Designing a nanobody against an acidic face of D-alanine--poly(phosphoribitol) ligase subunit 2

The chemical problem at this site was how to hold on to a surface crowded with carboxylates, which water already solvates well. The target, D-alanine--poly(phosphoribitol) ligase subunit 2 from a Clostridiaceae bacterium, presented acidic helices and loops with a few nonpolar side chains among them. Every structure and every effect on binding described here was computed, not measured.

Target sequence: MYQLSEEQKNTLDELILEICEEEEVINNPDLDWFELDYMDSLSFVELIVDLSDAFDIVITPTEFEREEVSTLRKVEAIVCEKLAEKA

Starting nanobody, numbered sequentially along the chain: QVQLVESGGGLVQAGGSLRLSCAASGYTRGIRIRGWFRQAPGKEREGVAAMRLIIGKTLYADSVKGRFTISRDKGKNTVYLQMDSLKPEDTATYYCAAEQRYRKRGAELQWGQGTQVTVSS

Here is the predicted structure of the unmutated complex.
Amino acid sequence: MYQLSEEQKNTLDELILEICEEEEVINNPDLDWFELDYMDSLSFVELIVDLSDAFDIVITPTEFEREEVSTLRKVEAIVCEKLAEKA
Amino acid sequence: QVQLVESGGGLVQAGGSLRLSCAASGYTRGIRIRGWFRQAPGKEREGVAAMRLIIGKTLYADSVKGRFTISRDKGKNTVYLQMDSLKPEDTATYYCAAEQRYRKRGAELQWGQGTQVTVSS
């Protein structure tokens, strides 16, 4: 099972924080950023592009329902899964 | 709003080097891309170099590739442009720029006041 390095985790956290602008999304991995309006559909697409570039992985916006990508824990799991697939 | 202040410009002979700095202060959240543009008298402003900050990806105009390097100092909110092998055609006012995004309002391009670079033959 792939786990992020410290550098990879910092990059993930910074990209999410850049959009949400609230440290609580990083400090509370199960906090739903769509419910709190810290992220919307457009900014999530931007996050996906940034994650794909940063980790050299492919994430398409249509492969997940909103509730599958609503928290740090869920998105981190997706990034880890994609990194494991390319290894 | 972010405030951008350039420094490091000057007069230099062809073949020489200069290092420009761009300090950001004020409201710095939402800045995703920092870059450098230049404008010679009577010409349109043109892009020179850009960096996607968190990811570190860079982009250069063809005319400066291999001679100019954009970099940053995370601790000081400062972006640099190292300019080597300078040519007279590099003479221009150099502006730093930042793409600043707002959560629900989209993005705006923010500009510094500019610093003059003059390359003599």

In the starting model, the nanobody's R32 in CDR1 and R52 in CDR2 met the target's helical E18 and D50. I54 and I55 of CDR2 lay against target L15, with K57 beside target D53. CDR3 extended R101, R103 and K104 toward target E46 and the neighboring loops. Each candidate was made from the best design so far, called the parent, and compared with it. All swaps were in the nanobody.

1. The first candidate, I31V/I54V, ranked far lower than the starting design. In the parent, I31 of CDR1 only grazed target E18, whereas I54 of CDR2 rested against E14, L15 and E18. Each swap removed a single methyl group, and the complex could no longer be placed with confidence. The more extensive contacts of I54 made it the likelier cause, but this pair could not separate the two.

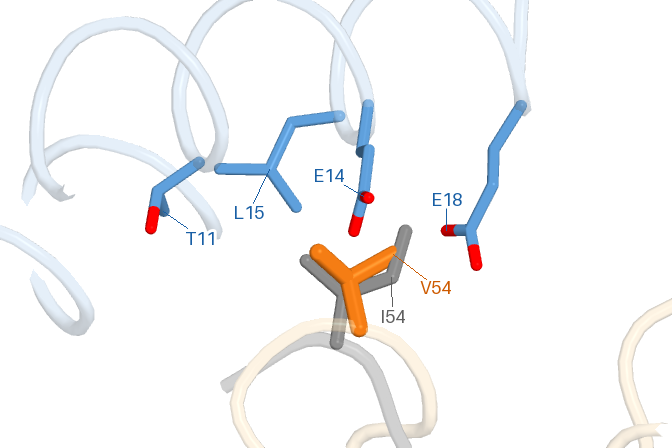
I54V beside target T11, E14, L15 and E18, with the old side chain in gray, the new one in orange and target residues in blue. Only one of the repeated predictions is pictured each time, with dashes for its possible hydrogen bonds; a bond that most other predictions lack is treated as absent in the text.

2. I55G was predicted to be severely damaging. The CDR2 isoleucine had covered target L15, D50 and A54, and the glycine variant yielded no reliable binding mode. Removing the side chain would uncover a scarce nonpolar patch and make the loop more flexible, and either effect could have contributed.

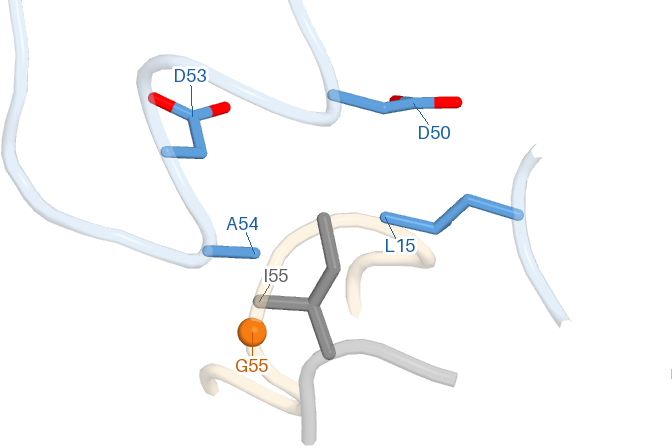
I55G overlaid on the parent's pose, with target L15, D50, D53 and A54.

3. With I54Y, the candidate was a much poorer predicted binder. Its position on the target was uncertain, so no new contacts could be assigned. The isoleucine had fitted between target L15 and the glutamates E14 and E18, whose stems offer some nonpolar surface. A long, flat phenol probably suited that space badly.

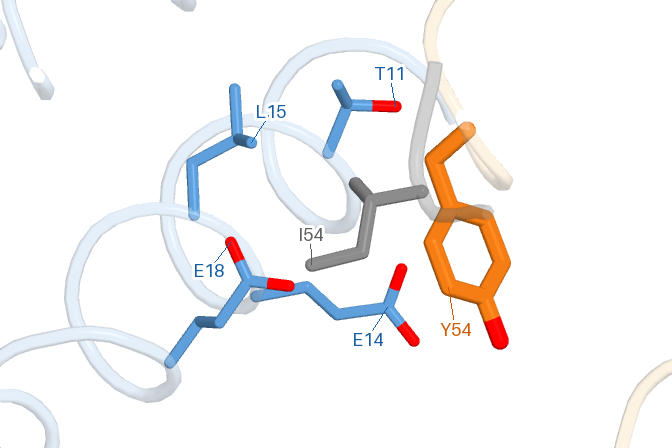
I54Y overlaid on the parent's pose, with target T11, E14, L15 and E18.

4. The double swap I54R/I55K ranked far below the parent. Positive charges might seem natural beside target E14, E18 and D50, but both isoleucines had also touched L15, and no trustworthy complex emerged without them. Shielding that leucine was probably worth more than extra charge, although the two swaps were not tried separately.

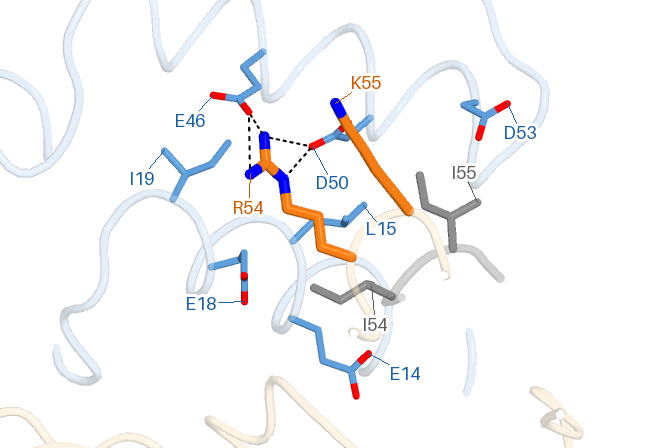
I54R/I55K near target E14, L15, E18, I19, E46, D50 and D53.

5. R32N was predicted to do heavy damage. This CDR1 arginine had lain along target E18 and formed salt bridges with E18, E46 and D50, linking acids that were far apart in sequence. Asparagine can donate hydrogen bonds, but it is short and neutral. The variant had no well-defined pose, consistent with a need for reach and charge here.

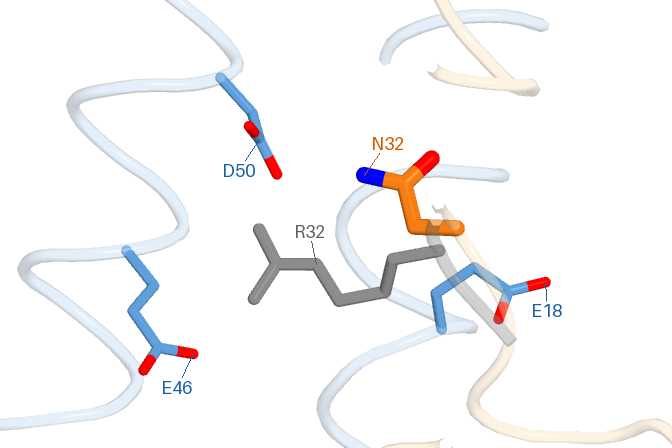
R32N facing target E18, E46 and D50.

6. Making the same substitution in CDR3, R101N, also gave a far poorer predicted binder. The arginine had formed a salt bridge with target E46, and with asparagine the docking became unreliable. That ion pair may have secured CDR3 against the helix, though an effect on the loop's own shape was also possible.

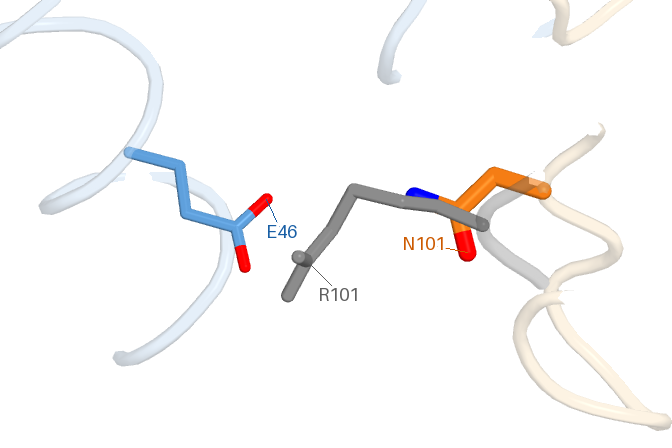
R101N opposite target E46.

7. G106P was predicted to be advantageous, and this candidate became the parent. Neither glycine nor proline at this CDR3 position made lasting contact with the target. Elsewhere, nanobody R29 gained a hydrogen bond to the backbone of target E21, and I55 extended its packing to D53. Proline restricts the backbone where glycine frees it, so the benefit plausibly came from holding CDR3 in a useful shape.

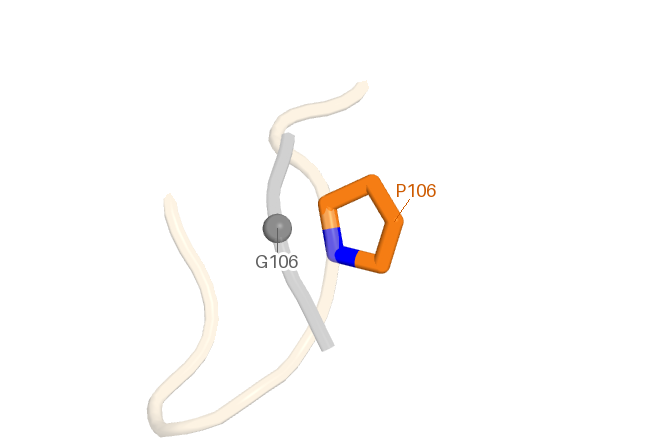
G106P, with no target residue near enough to be drawn.

8. Y102F was predicted to be tolerated, ranking about level with the G106P parent. The CDR3 tyrosine had only brushed target E21, and the phenylalanine made no persistent contact. The hydroxyl therefore seemed to contribute little. With no gain, the swap was set aside and the parent stayed.

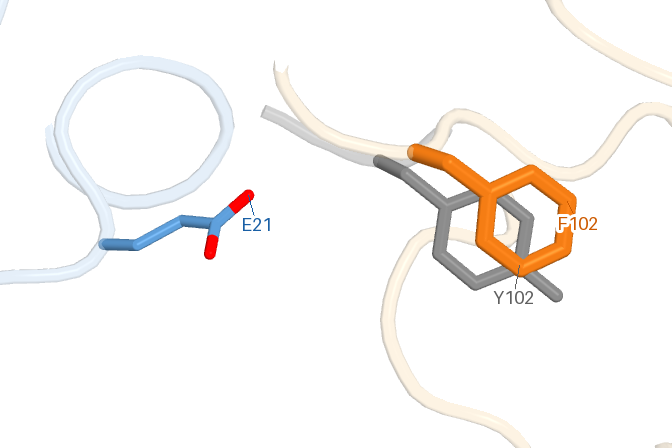
Y102F near target E21.

9. R52K/I55L ranked much lower, conservative as both CDR2 swaps were. R52 had paired with target E18 and D50, while I55 had sat against L15, D50, D53 and A54. The candidate gave no dependable pose. Lysine keeps the charge but lacks arginine's broad, planar hydrogen-bonding group, and leucine keeps the volume but branches at a different carbon. Either change of shape could have been responsible.

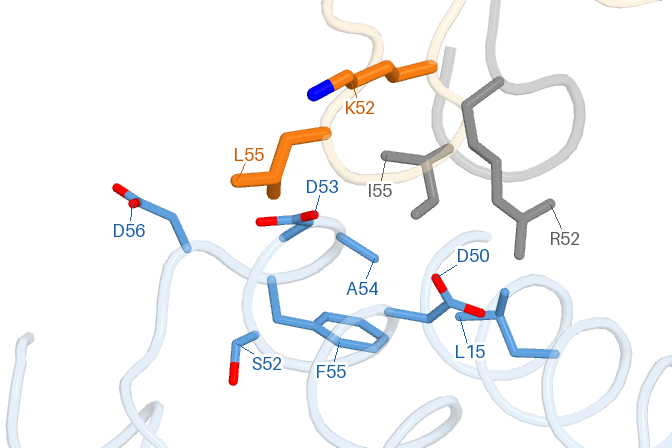
R52K/I55L overlaid on the parent's pose, with target L15, D50 and S52 through D56.

10. Tried alone on the G106P parent, I54V was a far poorer predicted binder. Valine still touched target E14, L15 and E18, just as isoleucine had. Nanobody Y27 gained a hydrogen bond to target E21, while R29 exchanged its hydrogen bond to the E21 backbone for a salt bridge with E23. These contacts did not explain so large a drop, though the shorter side chain may have filled the space less snugly. The result suggested that I54V could have accounted for the first candidate's fall without I31V.

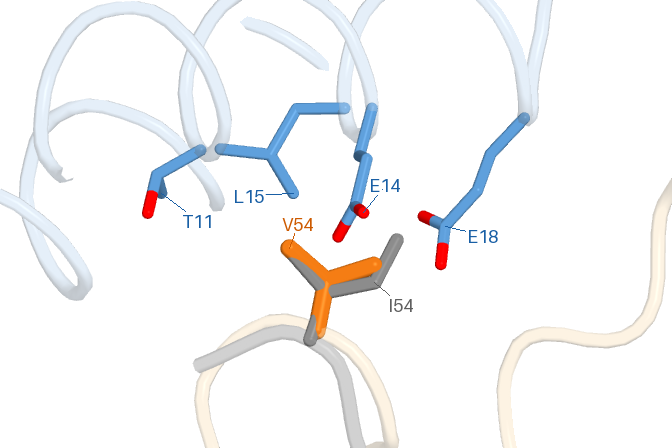
I54V against target T11, E14, L15 and E18.

11. Predicted binding suffered badly with R52N. The salt bridges from CDR2 to target E18 and D50 had depended on a long, cationic side chain, and the asparagine variant could not be docked convincingly. Here the swap stood alone, so it tied the loss directly to position 52.

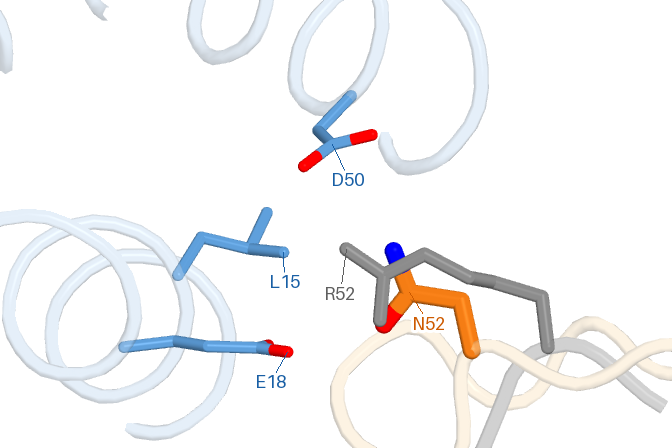
R52N near target L15, E18 and D50.

12. R34M ranked higher and was carried forward with G106P. Neither the old nor the new CDR1 side chain engaged the target consistently. Nearby, nanobody R32 picked up a salt bridge to target E46, as seen in the starting model, and R29 traded its hydrogen bond to the E21 backbone for a salt bridge with that residue. The effect appeared indirect. Removing an arginine with no target partner may have eased repulsion among the nanobody's cations, or methionine may have supported the loops better.

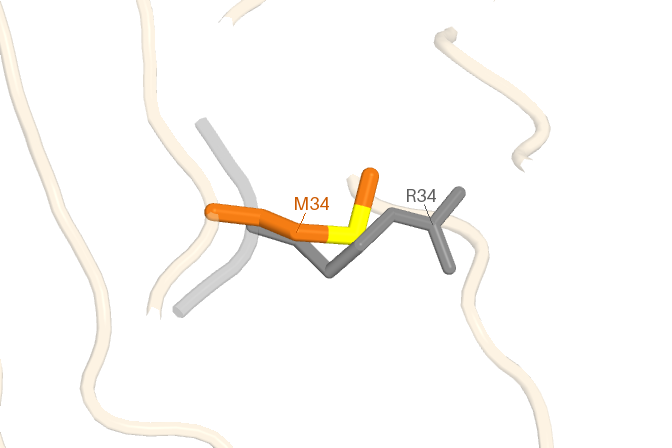
R34M, with no target residue within drawing range.

13. K57R/Y102F produced a better predicted binder, and both swaps joined the parent. In CDR2, R57 kept the salt bridge to target D53 but lost the packing that lysine had made there. In CDR3, F102 now settled against target E21, which tyrosine had scarcely reached, while nanobody R29 lost its salt bridge to E21. Arginine can pair well with a carboxylate, and a phenyl ring can cover a glutamate's stem. Y102F alone had been neutral, but on an earlier parent, so the gain could not be assigned to either swap.

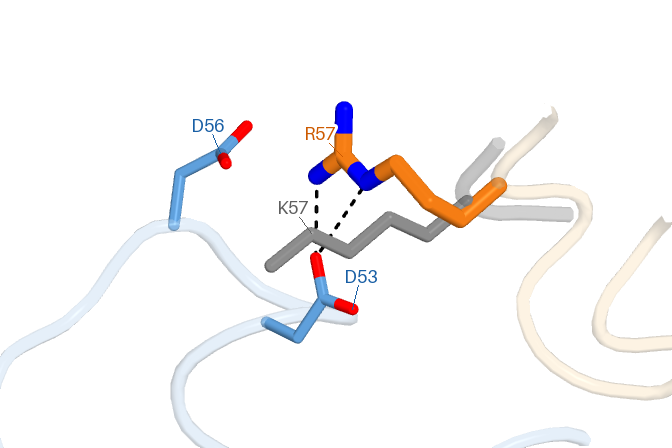
K57R beside target D53 and D56.

14. The charge reversal R52D was predicted to be highly damaging. Where arginine had bridged target E18 and D50, aspartate made no stable contact and was presumably repelled by those acids. The disturbance reached CDR3 as well, since R101 lost its salt bridge to target E46 and F102 came away from E21. R52 thus appeared to help seat the wider interface.

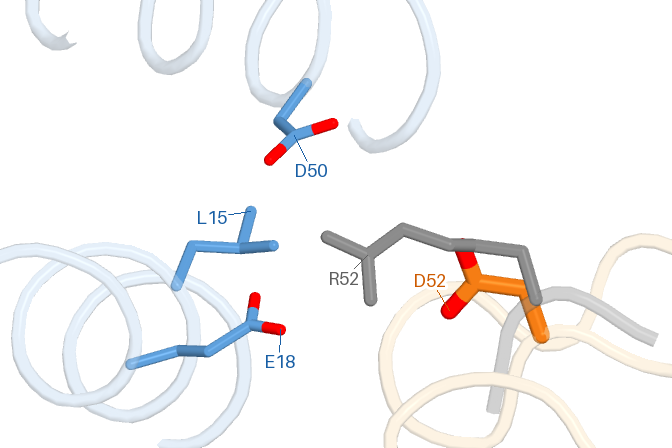
R52D facing target L15, E18 and D50.

15. I55A/R103I fell far down the ranking. Alanine removed most of the CDR2 side chain that had covered target L15, D50, D53 and A54. In CDR3, R103 had hydrogen-bonded to the backbone of target C20 and lain against Y38, while its own backbone bonded to E21. Isoleucine offered no side-chain donor to replace it. No credible pose was found, and given the result with I55G, the change at position 55 might have been enough.

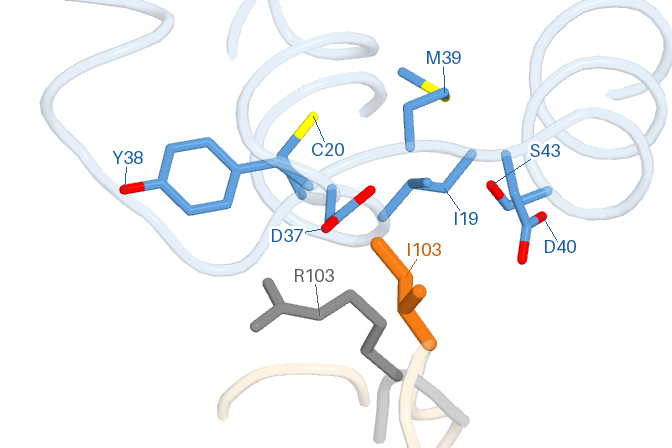
R103I among target I19, C20, D37, Y38, M39, D40 and S43.

16. F102K/R103T was likewise a much poorer predicted binder. Lysine replaced the ring resting on target E21, and threonine was probably too short to reproduce the arginine's contacts with C20 and Y38. The pair preserved the net charge of CDR3, yet its binding mode was unresolved. This suggested that placement and shape mattered beyond total charge, without showing which swap cost more.

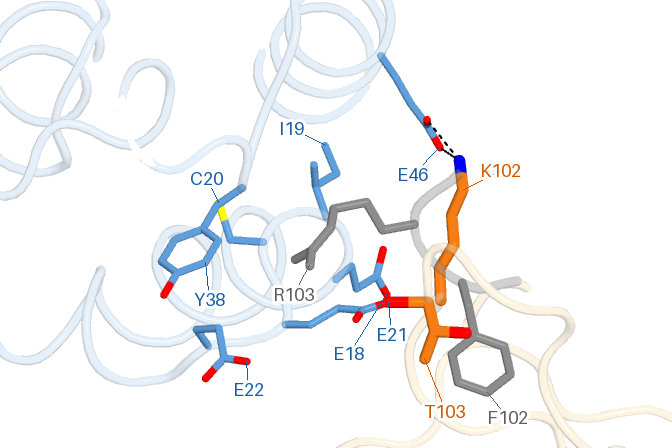
F102K/R103T near target E18 through E22, Y38 and E46.

17. I54H ranked far beneath the parent. A polar, flat imidazole replaced the aliphatic group between target E14, L15 and E18, and the model gave no secure placement. Since valine and tyrosine had also fared poorly, this position seemed to select for isoleucine's particular size and shape.

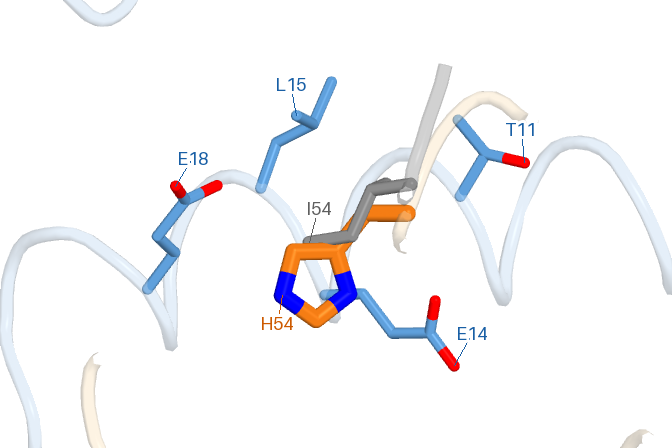
I54H beside target T11, E14, L15 and E18.

18. R52H carried a large predicted penalty. Histidine is shorter than arginine and mostly uncharged at neutral pH, making it an unlikely bridge between target E18 and D50. The complex again could not be modelled with confidence. As with asparagine and aspartate, the likely explanation was the loss of a long, positively charged side chain.

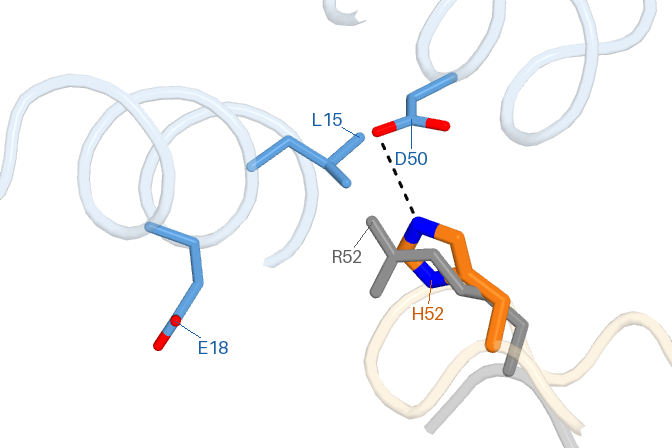
R52H near target L15, E18 and D50.

The best design was candidate 13, which carried R34M/K57R/Y102F/G106P. It ranked far above the starting nanobody, and its interface was predicted with confidence.

Final sequence: QVQLVESGGGLVQAGGSLRLSCAASGYTRGIRIMGWFRQAPGKEREGVAAMRLIIGRTLYADSVKGRFTISRDKGKNTVYLQMDSLKPEDTATYYCAAEQRFRKRPAELQWGQGTQVTVSS

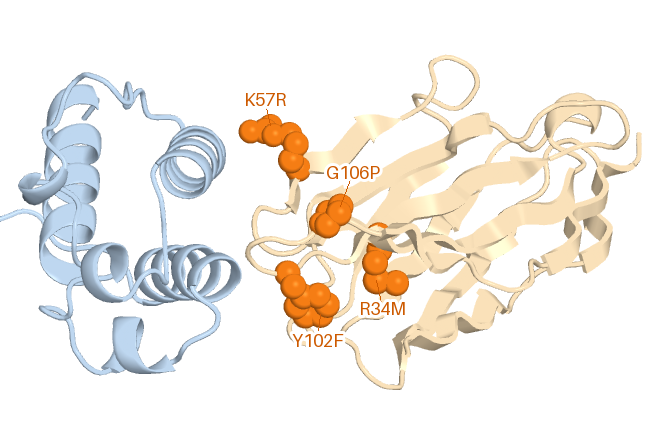
The final complex, with the target in pale blue, the nanobody in pale orange and side chains that differ from the start as orange spheres.

The predictions favored a binder that combined a closely fitted nonpolar patch with precisely placed cations. Nanobody I54 and I55 covered target L15 and its surroundings, and no replacement tried at either position held up. Long, positively charged side chains were favored at R32 and R52, facing target E18 and D50, and at R101, facing E46. R103 met target C20, E21 and Y38, although it was changed only alongside other swaps. Around this core, the best model placed R57 at target D53, F102 at E21 and K104 at D37, the last never varied. Away from direct contact, M34 and P106 were favored, perhaps because they supported the loops. The predictions argued against trimming or charging the isoleucine pair, putting a ring at position 54, exchanging the bridging arginines for short neutral residues, or setting an acid opposite target E18 and D50.